# Mutational analysis of a minibinder against an archaeal metal-binding protein

The starting design was an 89-residue helical minibinder that lay with its first and third helices against the helices of the target, an archaeal metal-binding protein or possibly one domain of it. All structures and binding effects described here were computed, not measured.

Target sequence: MQKEDLIYLHTVLAKVKRHLESEGATADFSRYEAMHISPAHIHRNKTDHERAIFLLGEAIVQAVGRQEGSKRIVETGLKEKGLADLKA

Starting design: SEEEEEEEERRDRRVAKILRRLMRAALEYLEYVSENGNGEEAERKVRRVKRLRRRLEREAGGVSESARRLAAYVLRFGDAVEEISKRNS

Computed backbone of the complex, before any changes:
């Protein structure tokens, strides 16, 4: 597979990631983000772009799976409990 | 109405299942080709990508705007995989 093909696939998946993030979807892209790579990094080697594709793809599959089973309003659990909240 | 919202949610969930399968089928093809190159098995895997993309196109009607946009991006990914397969086979 040509490097340009991998960069194009990486570009499309990065757009999927951005769309999911803009919708507030629950998604874990931390492994992809740890690579510090984007489709614009055309000088990164072919293997890095391929790995980025698989990390993005796996995260997207997981995120879509959560939407499939959990299409309700995002539950806002207030996780910040200040001492003032408890005393009020 | 609540009935219309519930029907939209059902369509969204059905489309999400197809999106997930299409993403997995496309990734499976790419992983296979990366490890084994092109051939009859690679062609079988890309035919599954093609079938799932066509199914998604047929069933994406009547979903939420969010689901429609996600489907459009995933369809674009599936199409790119198919085009690359044609050039590299």
């Amino acid at each position: 597979m040509q490097k340009e093909d991998l960069i194009y696939l990486h570009t499309v998946l990065a757009k999927v990631k951005r769309h999911l993030e803009s919708e507030g979807a629950t998604a874990d892209f931390s492994r992809y983000e740890a690579m510090h790579i984007s489709p614009a990094h055309i000088h990164r080697n072919k293997t890095d772009h391929e790995r980025a594709i698989f990390l993005l793809g796996e995260a997207i599959v997981q995120a879509v799976g959560r939407q499939e089973g959990s299409k309700r309003i995002v539950e806002t659990g207030l996780k910040e409990k200040g001492l003032a909240d408890l005393k009020a | 109405s609540e009935e219309e919202e519930e029907e939209e949610e059902r369509r969204d969930r059905r489309v999400a299942k197809i999106l997930r399968r299409l993403m997995r089928a496309a990734l499976e093809y790419l992983e296979y080709v990366s490890e084994n190159g092109n051939g009859e098995e690679a062609e079988r895997k890309v035919r599954r990508v093609k079938r799932l993309r066509r199914r998604l196109e047929r069933e994406a009607g009547g979903v939420s705007e969010s689901a429609r946009r996600l489907a459009a991006y995933v369809l674009r990914f599936g199409d790119a995989v198919e085009e690359i397969s044609k050039r590299n086979s």

In binder helix 1, Met23, Leu27 and Leu30 covered a hydrophobic surface that included target Leu9, Leu13, Phe54 and Ile60. On either side, binder Arg20 formed a salt bridge with target Glu68, and binder Ser34 a hydrogen bond with target Glu50. In helix 3, Leu70, Tyr73, Phe77, Ala80 and Ile84 followed the target from Leu20 back to Met1, flanked by hydrogen bonds from binder Ser66 and a salt bridge from binder Arg87.

All mutations were in the binder. Each variant was made from, and compared with, the best design so far, called the incumbent.

## 1. Arg20→Glu/Arg24→Lys/Arg87→Tyr

Predicted binding was weaker with these mutations. Binder Arg20 had paired with target Glu68, whereas glutamate put a like charge beside it. Tyr87 gave up the salt bridge to target Asp5 and found no steady partner. Lys24 made closer contact with target Val61, but the loss of charge pairing at both ends of the interface probably outweighed this.

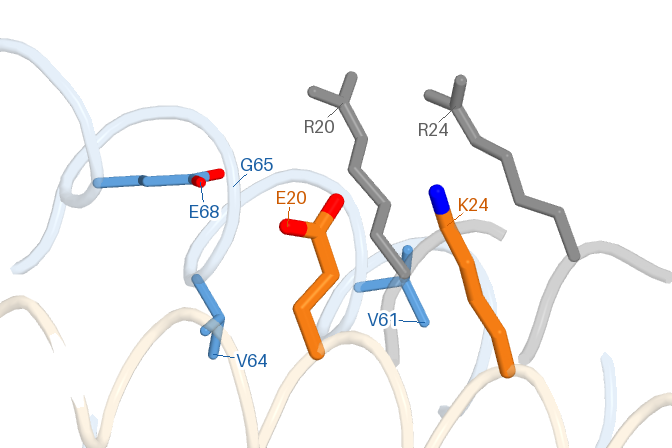
Arg20→Glu and Arg24→Lys near target Val61, Val64, Gly65 and Glu68, with old side chains in gray, new ones in orange and target residues in blue. Each close-up shows one of several predicted models, with close polar atoms joined by dashes; some don't hold up in repeat predictions, and the text doesn't count them.

## 2. Glu9→Gln/Arg69→Ala/Tyr73→Phe

This variant was expected to be a much weaker binder. Gln9 lost the contact with target Lys71, and Ala69 hardly reached target His19, against which the arginine had rested. Binder Ser66 also lost its backbone hydrogen bond to that histidine. Phe73 kept the tyrosine's contacts with target Lys15, Val16 and His19, so a loosened hold around His19 was a plausible, though unisolated, cause.

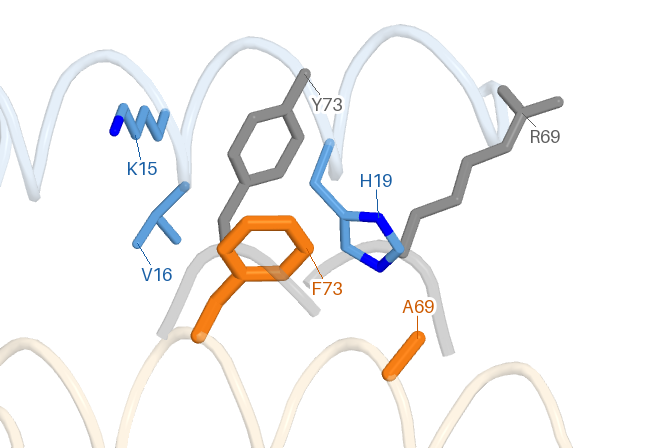
Tyr73→Phe and Arg69→Ala beside target Lys15, Val16 and His19.

## 3. Asp12→Glu/Ala16→Gly/Ile84→Lys

Predicted binding was sharply reduced, and the binder could not be placed reliably. Its Asp12 had made no steady contact, Ala16 had touched target Glu68, and Ile84 had lain against target Met1, Asp5 and Leu9. Lysine brought a charge to that partly hydrophobic site, and glycine tends to destabilize helices. Either could have contributed.

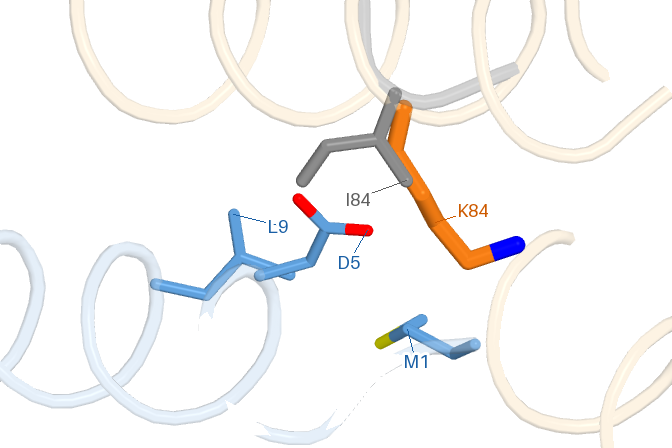
Ile84→Lys with target Met1, Asp5 and Leu9.

## 4. Tyr73→Val/Val81→Phe

These mutations were predicted to impair binding severely, leaving the binding mode uncertain. The ring of binder Tyr73 had spanned target Lys15, Val16 and His19, a reach that valine lacks. Binder Val81 had only grazed target Leu9, and a phenylalanine there may have crowded the interface or the binder's own core.

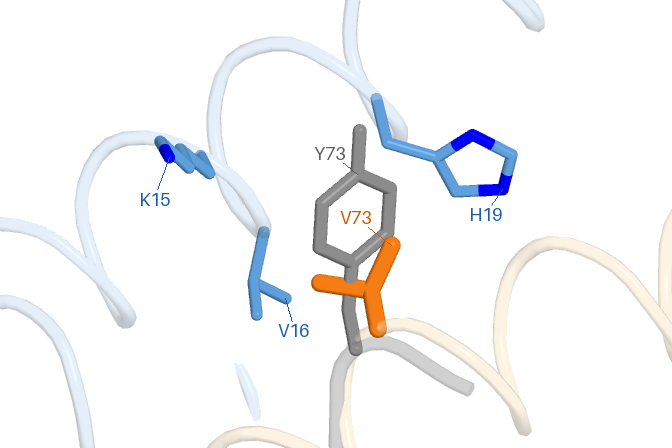
Tyr73→Val near target Lys15, Val16 and His19, with the variant laid onto the earlier design's pose.

## 5. Arg20→Leu/Glu31→Asp/Phe77→Tyr

The variant had far weaker predicted binding and no dependable docked position. Leucine could not reproduce the salt bridge from binder Arg20 to target Glu68, and aspartate shortened the side chain that had met target Phe54. Binder Phe77 had sat among target Leu9, Val12 and Leu13, whose hydrocarbon side chains would offer a tyrosine hydroxyl no partner. The individual effects could not be separated.

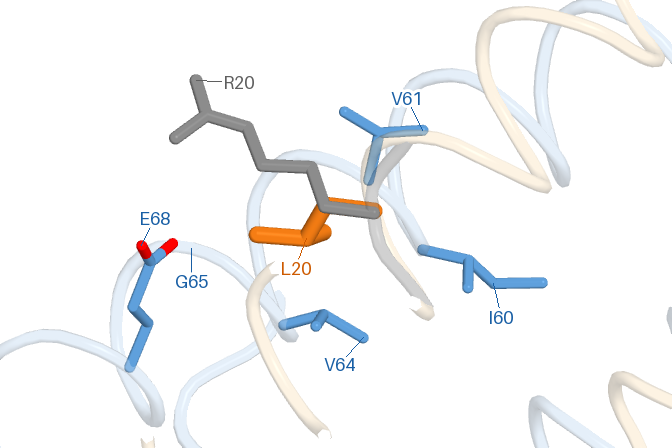
Arg20→Leu, laid onto the earlier design's pose, with target Ile60, Val61, Val64, Gly65 and Glu68.

## 6. Arg20→Val/Val81→Ala

Predicted binding fell steeply with this pair. Binder Val20 touched target Val64 but kept neither the Val61 contact nor the Glu68 salt bridge. Ala81 withdrew from target Leu9, and binder Leu30 lost target Phe54. Together with variants 1 and 5, this suggested that arginine suited position 20 by combining a long aliphatic stem with a positive tip.

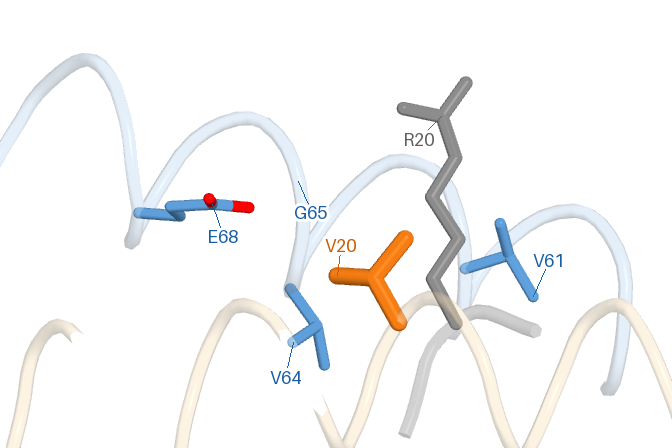
Arg20→Val beside target Val61, Val64, Gly65 and Glu68.

## 7. Glu31→Arg/Arg69→Glu

These charge reversals were predicted to improve binding greatly, and the variant became the incumbent. Binder Arg31 stayed against target Phe54 and added a salt bridge to target Glu58, an acid that the original glutamate could not have paired with. Binder Glu69 preserved the contact with target His19, although it brought a like charge near target Glu23. The new salt bridge was the more obvious explanation, but neither mutation was tested alone.

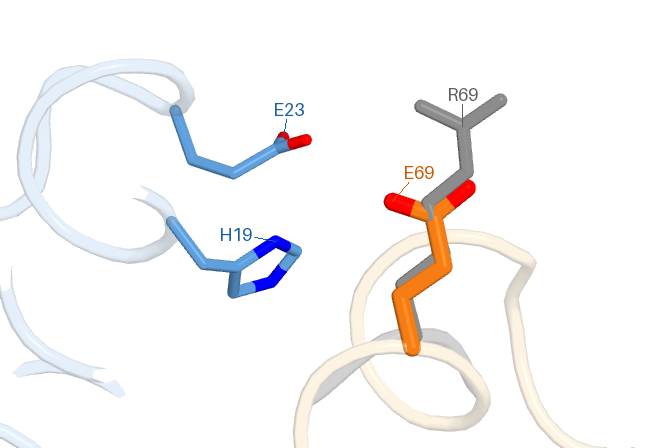
Arg69→Glu next to target His19 and Glu23.

## 8. Leu70→Met/Tyr73→Ala

Compared with the new incumbent, this variant was expected to bind much more weakly. Binder Met70 retained target His19 and Leu20 and also reached Val16. Ala73, however, merely brushed target Val12 and Val16, giving up the broad contact of the tyrosine, and binder Met23 lost target Leu13. As in variant 4, removal of the aromatic ring was a likely cost.

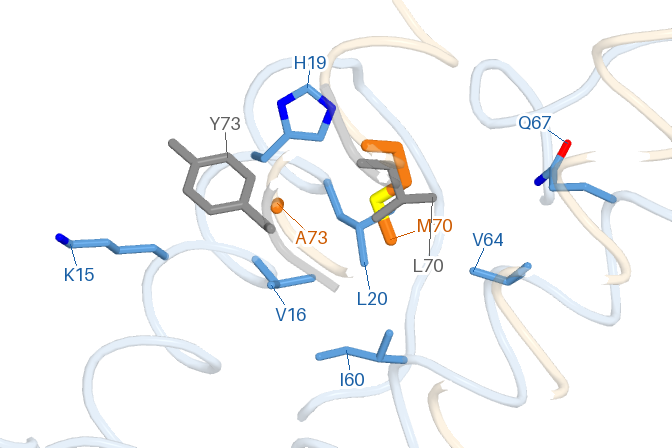
Leu70→Met and Tyr73→Ala with target Lys15, Val16, His19, Leu20, Ile60, Val64 and Gln67.

## 9. Leu30→Ala/Ser66→Thr

Predicted binding was greatly reduced. Binder Leu30 had filled the space between target Met1, Leu9 and Phe54, which alanine scarcely reached. Thr66 lost the serine's hydrogen bonds to target His19 and Glu23, and binder Ile84 lost target Met1. New contacts appeared, from binder Arg24 to target Glu58, binder Val33 to target Met1 and binder Glu83 to target Tyr8, but apparently did not compensate.

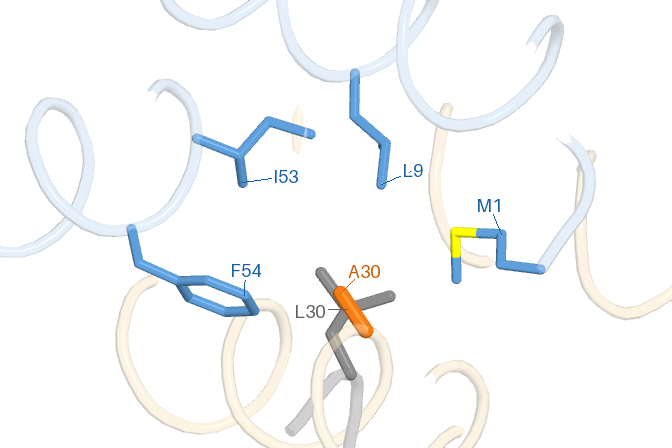
Leu30→Ala among target Met1, Leu9, Ile53 and Phe54.

## 10. Leu27→Val/Ile84→Val

Predicted binding was essentially unchanged, and the incumbent was retained. Binder Val27 kept target Gly57 but lost Phe54, while binder Leu30 and Met23 lost target Phe54 and Leu13, respectively. Val84 preserved the isoleucine's contacts and added target Tyr8, and binder Asn88 now touched target Met1 and hydrogen-bonded to Asp5. Gains along helix 3 may have balanced losses along helix 1.

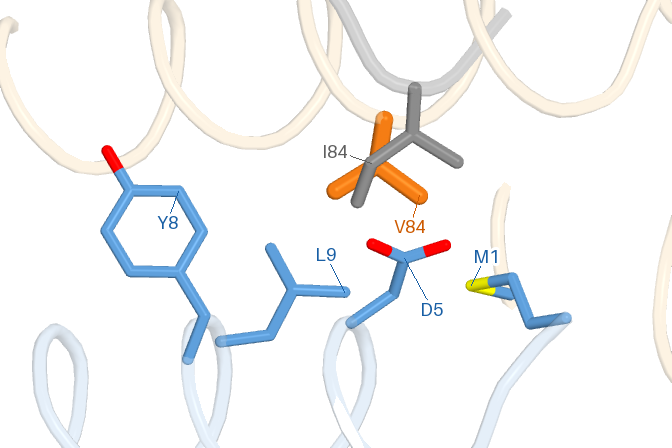
Ile84→Val with target Met1, Asp5, Tyr8 and Leu9.

## 11. Met23→Tyr/Leu70→Pro/Ala80→Ile

A far weaker binder was expected from this combination, for which no reliable complex emerged. The flexible binder Met23 had fitted among target Leu13, Gly57, Ile60 and Val61, where a rigid ring may have been too bulky. Proline probably distorted helix 3 where Leu70 had met target His19 and Leu20, and isoleucine demanded more room against target Tyr8 than Ala80 had.

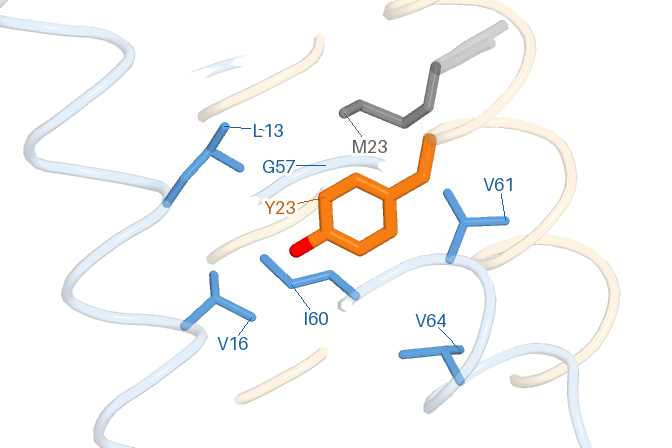
Met23→Tyr among target Leu13, Val16, Gly57, Ile60, Val61 and Val64.

## 12. Leu19→Ile/Glu40→Pro/Ala67→Met

Predicted binding was stronger, and these mutations were carried forward in a new incumbent. Binder Ile19 made a hydrophobic contact with target Val64 that leucine had not held steadily. Positions 40, in helix 2, and 67, in helix 3, had no steady target contact before or after. They may have acted through the binder's fold, so the gain could not be assigned to Ile19.

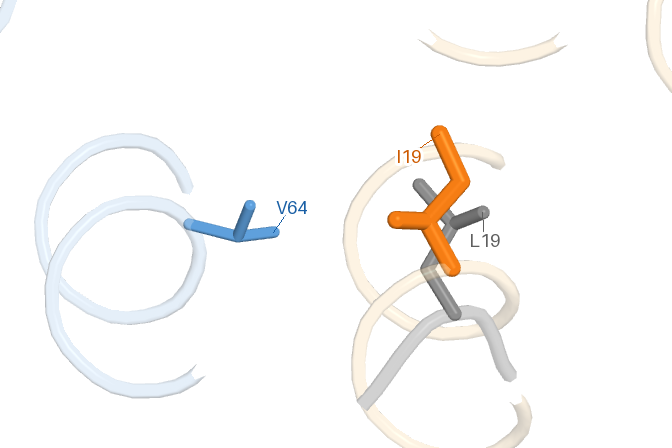
Leu19→Ile beside target Val64.

## 13. Ala16→Arg/Arg31→Ala/Phe77→Glu

This set was predicted to impair binding. Binder Arg16 extended beyond target Glu68 to Val64 and Gln67, forming a hydrogen bond with the latter, although binder Ile19 lost Val64. Ala31 still touched target Phe54 but carried no charge. Glu77 kept target Leu13 and lost Leu9, and placing a carboxylate on this hydrophobic patch was probably unfavorable.

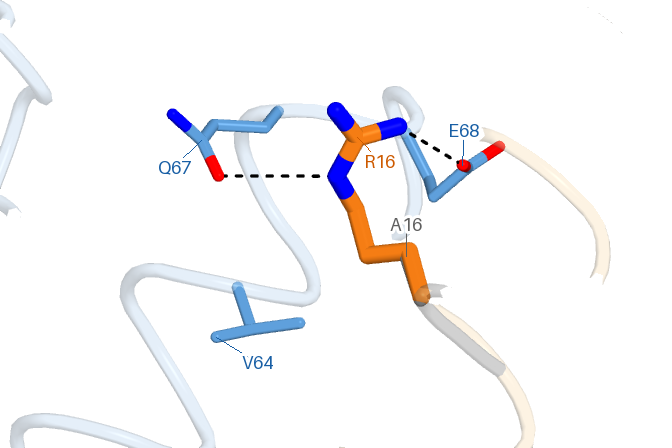
Ala16→Arg near target Val64, Gln67 and Glu68, with the old binder laid onto the new pose.

## 14. Ile19→Tyr/Leu27→Met

The predicted result was much weaker binding. Binder Tyr19 reached target Ile60 as well as Val64, while Met27 kept target Phe54 but traded Gly57 for Ile53. Binder Met23 shifted from target Ile60 to Val61, binder Phe77 gained target Val12, and binder Ser66 lost its backbone hydrogen bond to target His19. The longer side chains may have unsettled the fit, but the contacts did not clearly explain so large a loss.

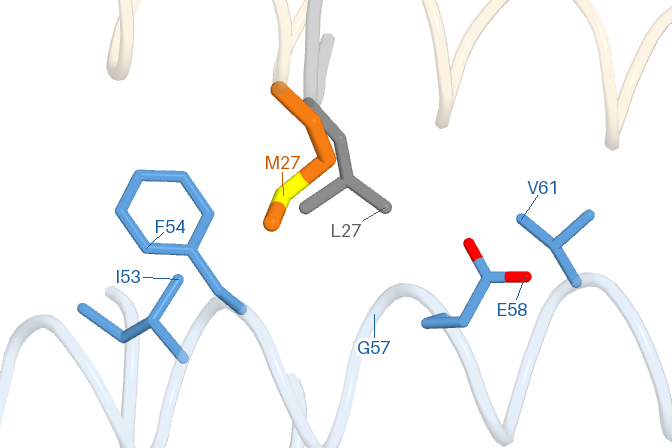
Leu27→Met with target Ile53, Phe54, Gly57, Glu58 and Val61.

## 15. Glu2→Asp/Glu6→Ser

These mutations made no appreciable difference to predicted binding and were not kept. Both lay at the start of helix 1, where binder Glu2 had only skimmed target Leu83 and binder Glu6 had no steady partner. Neither replacement engaged the target, consistent with this end lying outside the main interface.

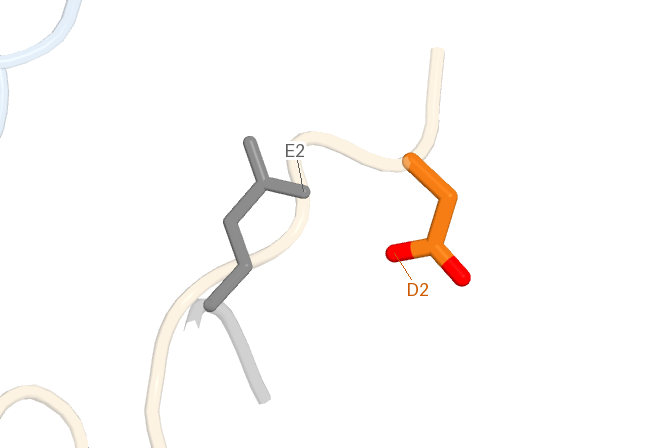
Glu2→Asp, with the old binder laid onto the new pose and no target residue close enough to be drawn.

## 16. Ala16→Arg/Ser34→Arg/Ile84→His

Predicted binding stayed about level, so the incumbent stood. Binder Arg16 added target Val64 to the Glu68 contact, while binder Arg20 lost its salt bridge to Glu68. Arg34 replaced the serine's hydrogen bond to target Glu50 with packing against Glu50 and Phe54. His84 kept only target Met1, which binder Leu30 lost. The added contacts seemed to offset the lost ones.

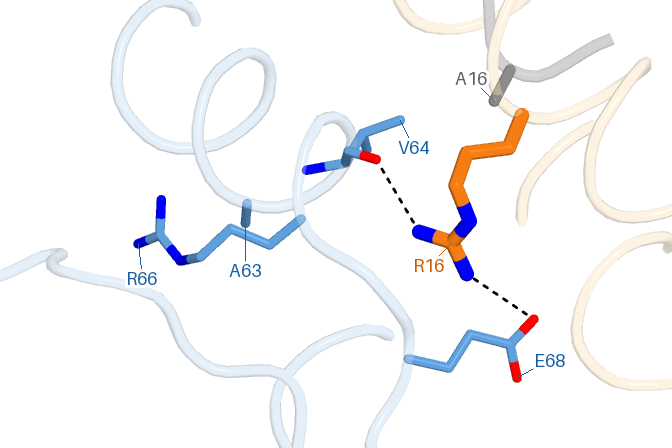
Ala16→Arg near target Ala63, Val64, Arg66 and Glu68.

## 17. Ala16→Met/Lys17→Tyr

This variant was expected to bind about as well as the incumbent and was not adopted. Binder Met16 spread across target Val64, Gln67 and Glu68, and Tyr17 touched Glu68 as the lysine had. As in variant 16, more contact at this edge brought no net predicted gain, perhaps because the site was exposed to solvent.

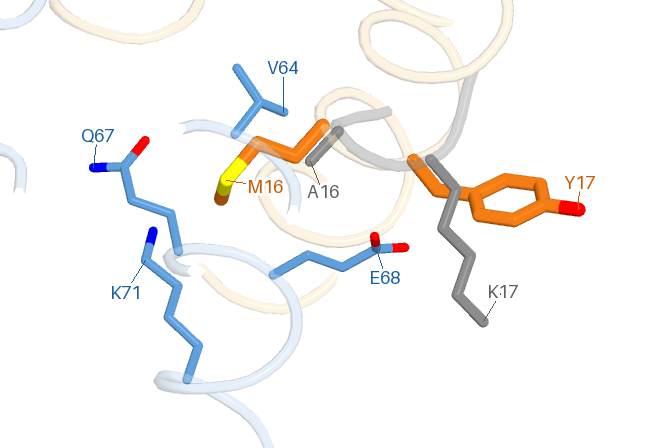
Ala16→Met and Lys17→Tyr with target Val64, Gln67, Glu68 and Lys71.

## 18. Lys17→Tyr/Ile19→Leu

Predicted binding was effectively the same, leaving the incumbent in place. Binder Tyr17 again rested against target Glu68, and restoring Leu19 removed the contact with target Val64. Unless the tyrosine compensated, that contact mattered little, which cast doubt on Ile19 as the source of the gain in variant 12.

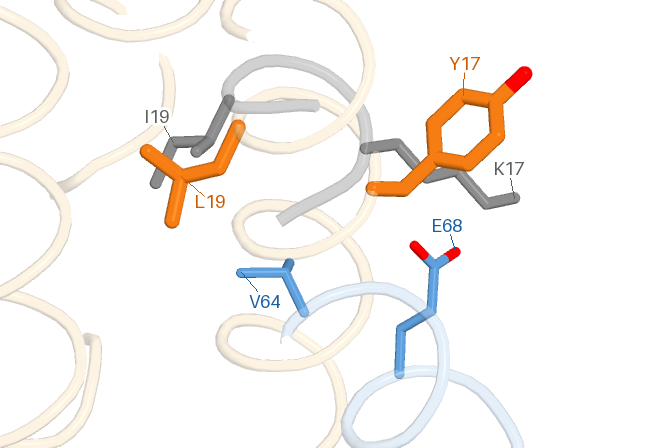
Lys17→Tyr and Ile19→Leu beside target Val64 and Glu68.

## 19. Phe77→Ser/Ile84→Lys

These mutations were predicted to weaken binding drastically, and the binder's position became uncertain. Serine removed the ring that had covered target Leu9 and Leu13, while lysine replaced the isoleucine lying against target Met1, Asp5 and Leu9. Helix 3 probably lost much of its hydrophobic grip around target Leu9.

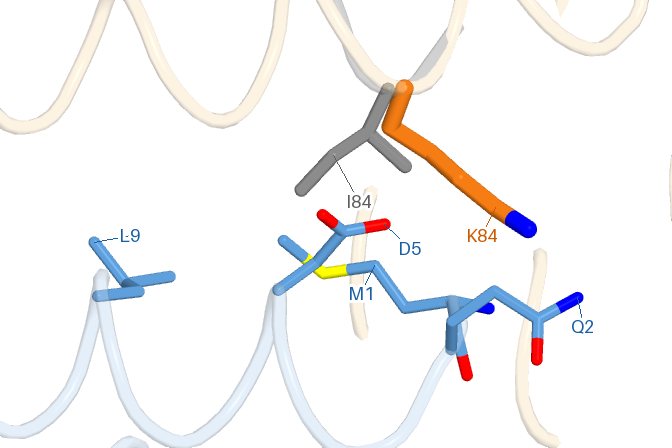
Ile84→Lys with target Met1, Gln2, Asp5 and Leu9.

## Final design

The best design was variant 12, which carried Leu19→Ile/Glu31→Arg/Glu40→Pro/Ala67→Met/Arg69→Glu. Its predicted binding was far stronger than that of the starting design, and its interface was modelled with confidence. Binder Arg31 still lay against target Phe54, but the salt bridge to Glu58 seen in variant 7 did not persist, so its role remained uncertain.

Final sequence: SEEEEEEEERRDRRVAKIIRRLMRAALEYLRYVSENGNGPEAERKVRRVKRLRRRLEREAGGVSESMRELAAYVLRFGDAVEEISKRNS

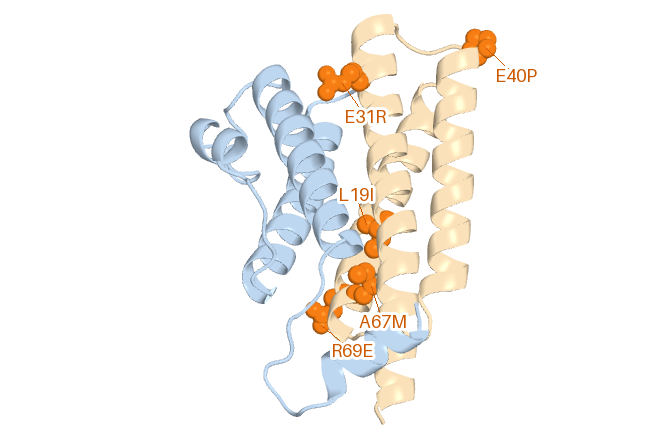
The whole final complex, with the target in pale blue, the binder in pale orange and the side chains that differ from the start as orange spheres.

## What the predictions favor

Because every variant combined mutations, preferences at single positions are inferences. The predictions favor a continuous hydrophobic face: binder Met23 against target Leu13 and Ile60, Leu27 or valine over target Gly57, Leu30 between target Met1, Leu9 and Phe54, and Phe77 on target Leu9 and Leu13. Helix 3 also appears to need Leu70 and the ring of Tyr73 around target His19, a small residue at 80 facing target Tyr8, and preferably isoleucine or valine at 84.

Around that face, they favor binder Arg20 and Arg87 opposite target Glu68 and Asp5, the hydrogen bonds of binder Ser66 to target His19 and Glu23, and Arg31 together with Glu69. Binder positions 2, 6 and 17 appear tolerant, and enlarging position 16 offered no net predicted benefit.

The changes to avoid are those that accompanied weaker predicted binding: shrinking binder Leu30 or Tyr73, replacing Arg20 with an acidic or aliphatic residue, putting polar groups at 77 or lysine at 84, adding bulk at 19, 23, 27, 80 or 81, and introducing glycine or proline within the contacting helices.